# A nanobody on a chalcone isomerase domain protein from Vibrio: what each mutation teaches

The surface covered by this binder is a mixed one: a helix that shows both greasy side chains and an acid, a strand beside it, and a loop that runs into a second short helix. The target is a chalcone isomerase domain-containing protein from Vibrio, and the binder is a nanobody, numbered here sequentially along its chain. Poses and verdicts alike are a prediction model's plausible guesses; nothing here was measured.

Target sequence: MTACMQRATGLLTRLWFVFLRITFVFTGITPVFTGITLGFAGNSFAGDIRQSQVAVNDSAAVTGWQHWPAVGKANLRWFIFHVYTSELRSENGRFYENKQPVVQNLALQITYHRDIDAKDLLAATQEQWLHLGYNKADIGLWSQVLSDIFPSVSEGDELSFVIENQQGTFYYRKSSQADWQLLGAIHEPSFSDAFLSIWLSPATEYPQLRQQLIGGLHEHDMG

Starting binder: EVQLQASGGGLVQAGGSLRLSCAASGSFSYLLSMAWYRQSPGKERELVAKSKAIGPDYADSVKGRFTISNDAAKNTVDLQMNSLKPEDTAVYYCNARVLITFGYSFVLEEVWGQGTQVTVSS

Folding the sequences together gives this model.
Amino acid sequence: MTACMQRATGLLTRLWFVFLRITFVFTGITPVFTGITLGFAGNSFAGDIRQSQVAVNDSAAVTGWQHWPAVGKANLRWFIFHVYTSELRSENGRFYENKQPVVQNLALQITYHRDIDAKDLLAATQEQWLHLGYNKADIGLWSQVLSDIFPSVSEGDELSFVIENQQGTFYYRKSSQADWQLLGAIHEPSFSDAFLSIWLSPATEYPQLRQQLIGGLHEHDMG
Amino acid sequence: EVQLQASGGGLVQAGGSLRLSCAASGSFSYLLSMAWYRQSPGKERELVAKSKAIGPDYADSVKGRFTISNDAAKNTVDLQMNSLKPEDTAVYYCNARVLITFGYSFVLEEVWGQGTQVTVSS
């Protein structure tokens, strides 16, 4: 049971999900070292005490993708509410539709315009994966990982998912902070494709939002 | 394999303090979170506090009294329990969620410590 972004009742939440299924979009870590044989150097722990040190080390990696040119920008609205602004970036400013997202270095950056609890972000993601036809076992595994990654967001907060060298990493930035915080990394390429498919699949529930993100709209749209 | 070693339980009077510690050892690709759960007789195991990249999570019943902290260099998590009440009496379990890479895939493994008794007398 999820509360809507506006503390809606269970009934309103159900009607809201049926009507607007993409209102909660995902909204980590690349330093994960390979293999059990490298366990001494590969062990990492995500936690509050190391937040600034991890952010500084991963800020060098984060600043890399922050300077990638934009591919496109889109706004998600639910009725009269502006839920989030999203921006897709890539190393050369283009998205290639004939390739899977995971083999392209991409960053999807979401700026939220409403408060959304972590559980609602996760529920919306699960619904979009079900819509796209992913099997329940994969959704279950991915959801368990995301339950440790997703923050509750407040208005103005940003969440980014970055694919670099086929590895996916989540970053988070509170509106009051300058630096991005690494939340977690997921090395399974199928996850990265599945996650970005919510926005970038031709089967997405919101094809206009997809077109804006992949650069299919004119500059006068001011995305 | 991943193993958890918990310590620090015991008997304390109401209003007192205890500190629990848990250390993770073994091989894993990524440590997602460490947490403390507790279980009183006849009740289901409940989350007490979880340490993860984005701020700690606390059960409502312990907010303001308990503080979870970690030391990533040692792969440890501590639970500082202040202003203890008789209803905090339980077996406390350390928990970790880790990713283990096998070739081109991974699994999520949830690991539990052996539990440590905390008893708060009135």

In the starting pose, the target's D148 is the polar centre. The binder's K50 and R97 form salt bridges with it, S33 hydrogen-bonds to it, and K52 lies against it. Around that centre the contacts are greasier: L32 sits on the target's V145 and I149, F106 on L141, V145 and I186, and I54 on P151 and L183. Each step below is tried on the running best at that point.

## 1. Y30T

Y30T is predicted to strengthen binding to the target, and it becomes the running best. Y30 is in CDR1, where its ring rests on the target's G184. T30 makes only light contact with A185 and H187, the pose shifts, and L32 loses its contact with I149. On paper that is a thinner interface, so the contacts don't explain the gain. At most, they suggest that the large aromatic ring was not earning much here.

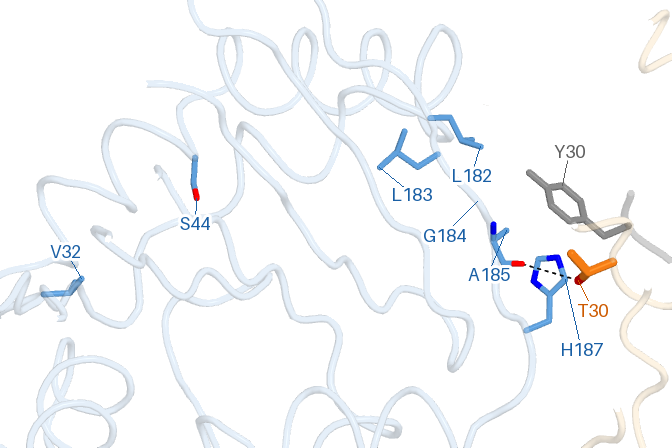
Close-up of Y30T, with the old side chain in gray, the new one in orange and the target's residues in blue, including G184, A185 and H187. Each close-up shows one of several predicted models, with close polar atoms joined by dashes; a bond that most other predictions lack is treated as absent in the text.

## 2. L99F, T101I and L108Q

What L99F, T101I and L108Q do together, basically, is cut predicted binding sharply, so the running best stays. All three positions are in CDR3. Beforehand, L99 sits against the target's V145, T101 hydrogen-bonds to E188, and L108 covers Q144. With the three mutations, the model no longer settles on a pose it trusts, so there are no new contacts to read. Isoleucine cannot make the side-chain hydrogen bond that threonine can, which may contribute, but this step cannot divide the blame among the three.

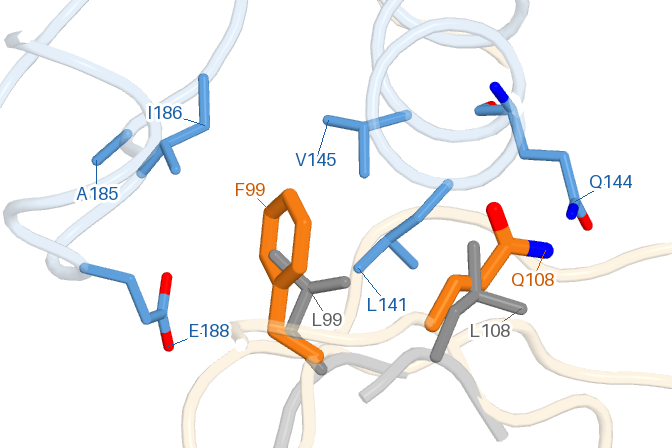
Close-up of L99F and L108Q, with the variant laid onto the earlier design's pose, near the target's L141, Q144, V145 and E188.

## 3. S29R

S29R in the binder: likely a far poorer binder than the running best, so it is not carried forward. S29 is in CDR1 and hydrogen-bonds to the target's E188. R29 looks attractive locally, with a salt bridge to E188 and a hydrogen bond to the backbone of H187. Yet the binder now sits in a different pose. A plausible reading is that the long, charged side chain is too bulky for this spot, and that the new salt bridge does not repay the rearrangement.

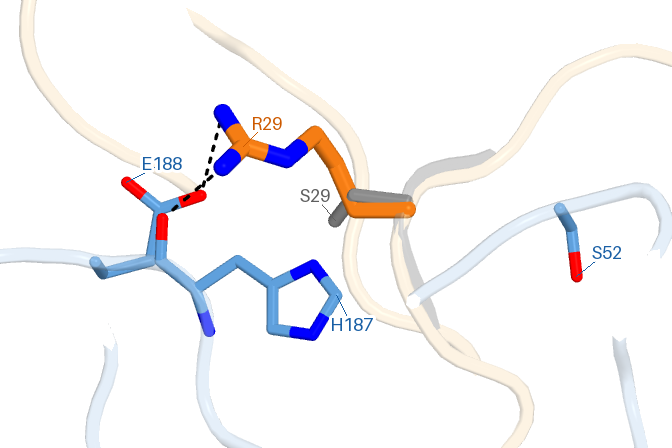
Close-up of S29R, with the old binder laid onto the new pose, showing the target's S52, H187 and E188.

## 4. S105L

As far as binding the target goes, S105L is predicted to be detrimental, and the running best stands. S105, in CDR3, only grazes the target's S190. L105 finds no lasting contact at all, the pose shifts, and K52 comes away from D148. Leucine has nothing polar to offer a serine, which probably makes it a poor match here.

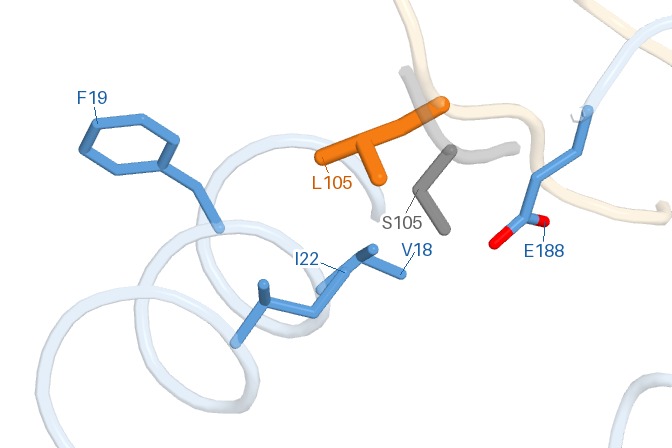
Close-up of S105L, with the old binder laid onto the new pose, near the target's V18, F19, I22 and E188.

## 5. K52R

For K52R, the predicted affinity flag points up, and the mutation joins the running best. K52 is in CDR2, lying against the target's D148. R52 keeps that contact and adds a hydrogen bond to the backbone of S147. The pose shifts, and other binder residues gain ground: L32 on I149, I54 on F150 and L99 on I186. Arginine keeps the positive charge beside an acid while offering more hydrogen-bonding groups than lysine, which likely helps.

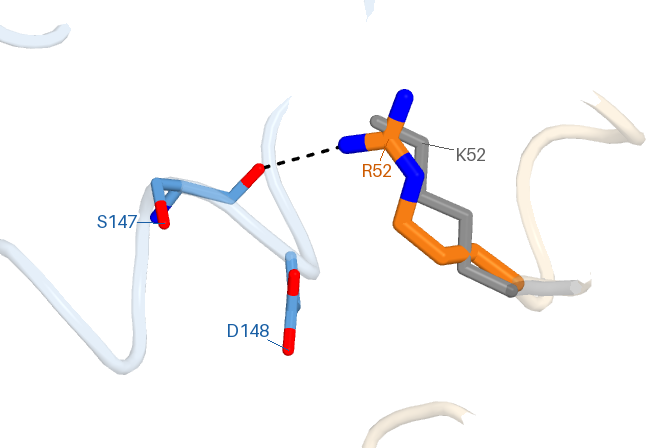
Close-up of K52R beside the target's S147 and D148.

## 6. L99V

Predicted affinity class for L99V: badly compromised, so the mutation is dropped. In the running best, L99 fills in against the target's V145 and I186. V99 just brushes V145 and no longer reaches I186. The pose shifts, and S105 loses its hydrogen bond to S190. Valine is just as greasy but smaller, so the likely problem is lost reach.

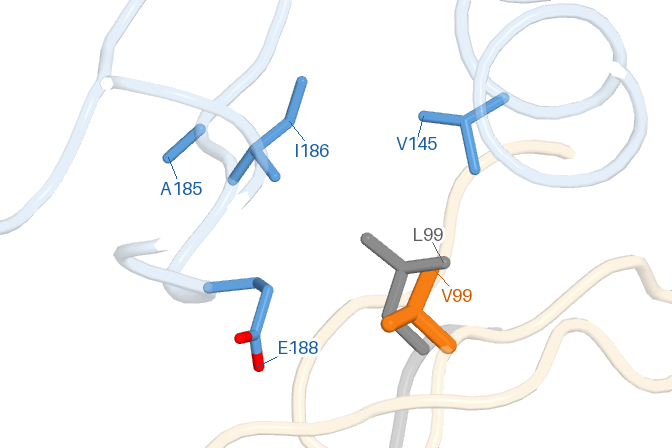
Close-up of L99V near the target's V145, A185, I186 and E188.

## 7. L99M

L99M is predicted to weaken binding to the target, though less severely than L99V, and the running best is kept. M99 still covers both V145 and I186, so the contacts at this position don't account for the loss. The changes are elsewhere: the pose shifts, S29 loses its backbone hydrogen bond to H187, T30 loses its hydrogen bond to the backbone of A185, and I54 leaves F150. Methionine's more flexible chain may hold the loop less firmly than leucine does.

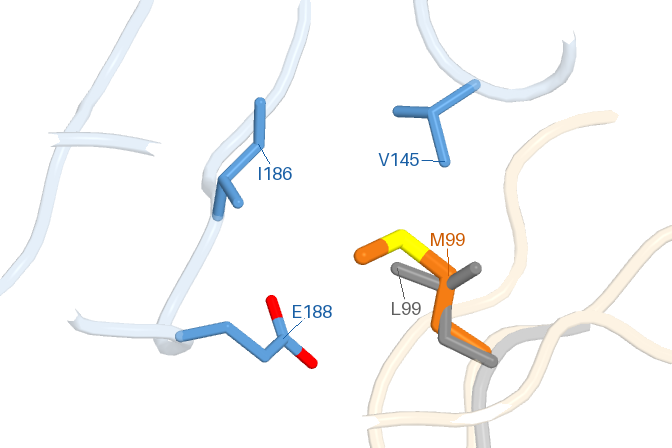
Close-up of L99M, with the old binder laid onto the new pose, near the target's V145, I186 and E188.

## 8. T30K, L32F and R97E

What T30K, L32F and R97E do as a set, basically, is reduce predicted binding by a wide margin, and none is kept. Beforehand, T30 hydrogen-bonds to the backbone of the target's A185, L32 covers V145, D148 and I149, and R97 pairs with D148 while hydrogen-bonding to the backbone of Q144. Afterward, the model offers no pose worth trusting. R97E puts a negative charge where a positive one faced D148, an obvious suspect, but the three mutations cannot be separated here.

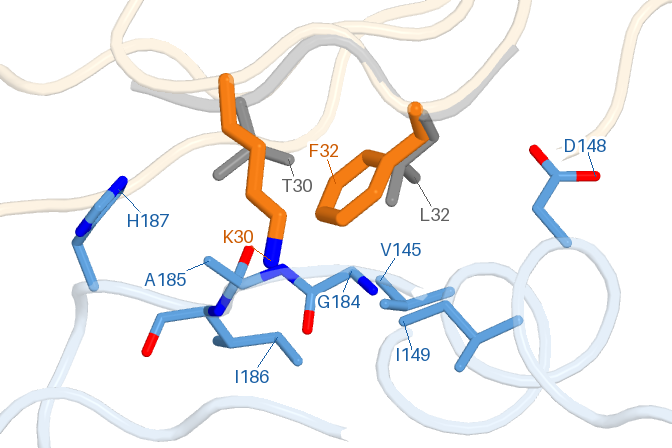
Close-up of T30K and L32F, with the variant laid onto the earlier design's pose, near the target's V145, D148, I149 and A185.

## 9. L32A

L32A in the binder: likely a much poorer binder than the running best, which remains in place. This mutation tests L32 alone. The leucine lies over the target's V145, D148 and I149; with alanine there, the predicted pose is no longer reliable. Alanine is too small to cover the same greasy patch, which is the likely reason.

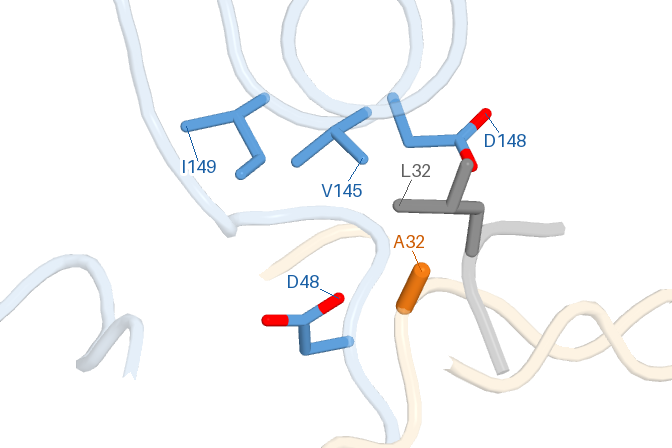
Close-up of L32A near the target's D48, V145, D148 and I149.

## 10. Y104H

As far as binding the target goes, Y104H is predicted to be strongly detrimental, and it is set aside. Y104, in CDR3, lies on the target's P189 and S190, shares a backbone-to-backbone hydrogen bond with S190, and hydrogen-bonds to D193. H104 keeps none of this. The pose shifts, and CDR1 loosens too: S29 lets go of H187, T30 of A185 and L32 of I149. The damage is clear in the contacts, but why histidine causes it is not.

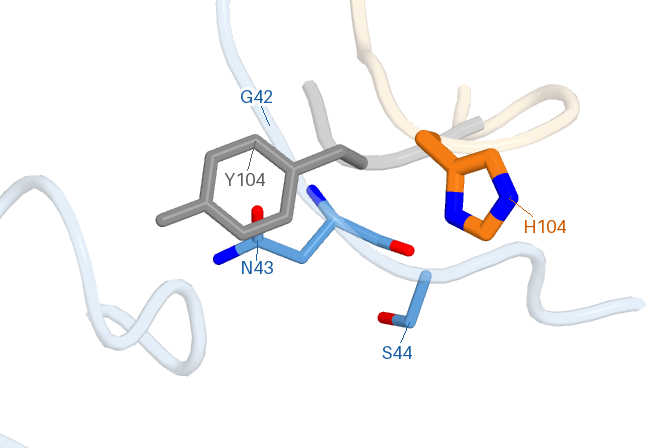
Close-up of Y104H, with the old binder laid onto the new pose, showing the target's G42, N43 and S44.

## 11. T101S, Y104N and S105D

For T101S, Y104N and S105D together, the predicted affinity flag is up, and all three enter the running best. S101 keeps the hydrogen bond to the target's E188 and now also rests against it. N104 gives up D193 but stays on P189, keeps the backbone-to-backbone bond with S190, and adds another hydrogen bond to S190 from its own backbone. D105 still hydrogen-bonds to S190. Small polar side chains seem to suit this stretch, although the credit cannot be split. Asparagine is also smaller than tyrosine, so size alone cannot be what sank Y104H.

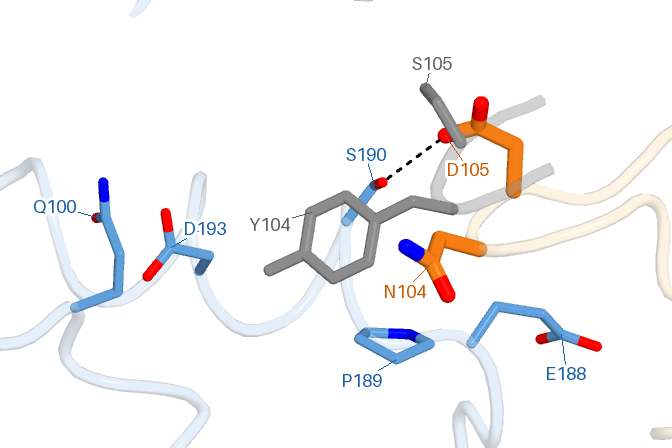
Close-up of Y104N and S105D near the target's Q100, E188, P189, S190 and D193.

## 12. I54E

Predicted affinity class for I54E: severely compromised, so I54 stays. This CDR2 residue sits on the target's P151, and E54 still touches it. Even so, the pose shifts and R52 loses its hydrogen bond to the backbone of S147. A negative charge against a nonpolar proline is a poor match, which probably contributes.

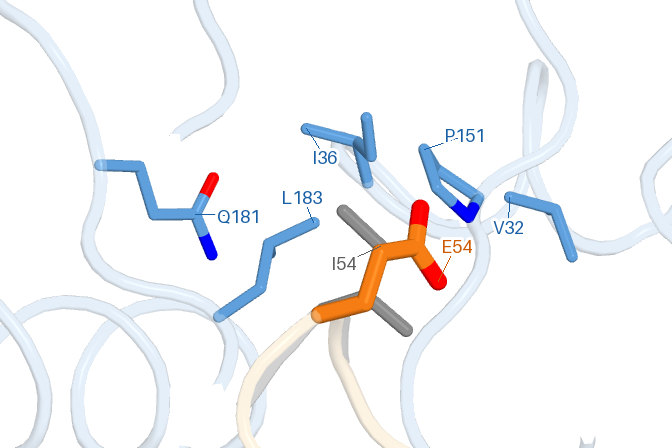
Close-up of I54E, with the old binder laid onto the new pose, near the target's V32, I36, P151, Q181 and L183.

## 13. L108H

L108H is predicted to weaken binding to the target greatly, and the running best is unchanged. L108, late in CDR3, contacts only the target's Q144. With histidine there, the model finds no dependable pose. One lost contact hardly explains so large a drop; perhaps this position needs a greasy side chain more than its short contact list suggests.

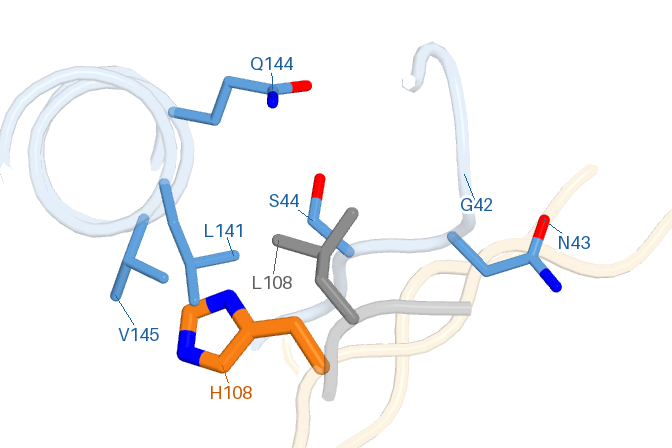
Close-up of L108H, with the variant laid onto the earlier design's pose, near the target's L141, Q144 and V145.

## 14. F106W

What F106W does, basically, is reduce predicted binding severely, and it is not adopted. F106 is the broadest greasy contact in CDR3, touching the target's L141, W142, V145, I186, E188 and F191. W106 loses I186 and F191. The pose shifts, S101 no longer rests on E188, and N104 loses both P189 and its backbone-to-backbone bond with S190. Tryptophan is aromatic too, but larger, and probably does not fit the same space.

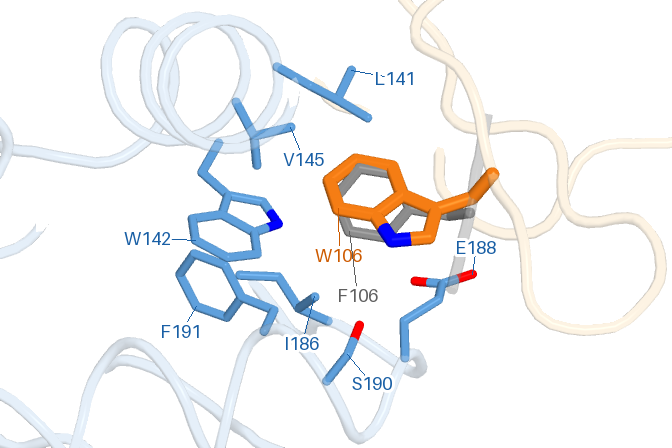
Close-up of F106W near the target's L141, W142, V145, I186, E188 and F191.

## The best design

The overall best is the design from step 11, which carries Y30T, K52R, T101S, Y104N and S105D. It is predicted to bind far more strongly than the starting binder, in a pose the model holds with confidence.

Best binder: EVQLQASGGGLVQAGGSLRLSCAASGSFSTLLSMAWYRQSPGKERELVAKSRAIGPDYADSVKGRFTISNDAAKNTVDLQMNSLKPEDTAVYYCNARVLISFGNDFVLEEVWGQGTQVTVSS

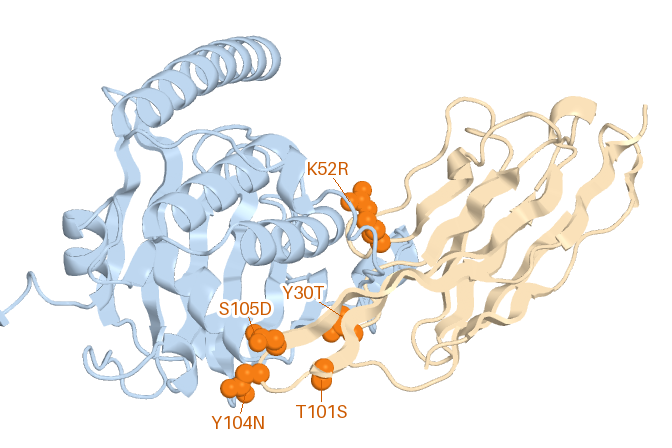
The whole final complex, with the target in pale blue, the binder in pale orange and the side chains that differ from the start as orange spheres.

## What this target wants from a binder

The predictions favor a greasy frame around a charged centre. L32, L99 and F106 cover the target's V145 and its neighbours, and the fit looks exacting: alanine at 32, valine or methionine at 99 and tryptophan at 106 all score as losses. I54 and L108 should also stay greasy, since glutamate at 54 and histidine at 108 are both predicted to be costly.

At D148, the predictions favor positive charge. Arginine beats lysine at 52, and K50 and R97 both pair with the acid. K50 was never changed, however, and R97E was tried only alongside other mutations.

Near E188 and S190, small polar side chains look best: S29, then S101, N104 and D105. Those last three arrived together, so their separate worth is unknown. At 30, threonine is favored over tyrosine, for reasons the contacts leave open.

What to avoid, on these predictions, is leucine at 105, histidine at 104, and arginine at 29, where even a new salt bridge comes with a displaced pose. A good contact at one position counts for little if the rest of the binder has to move to make it.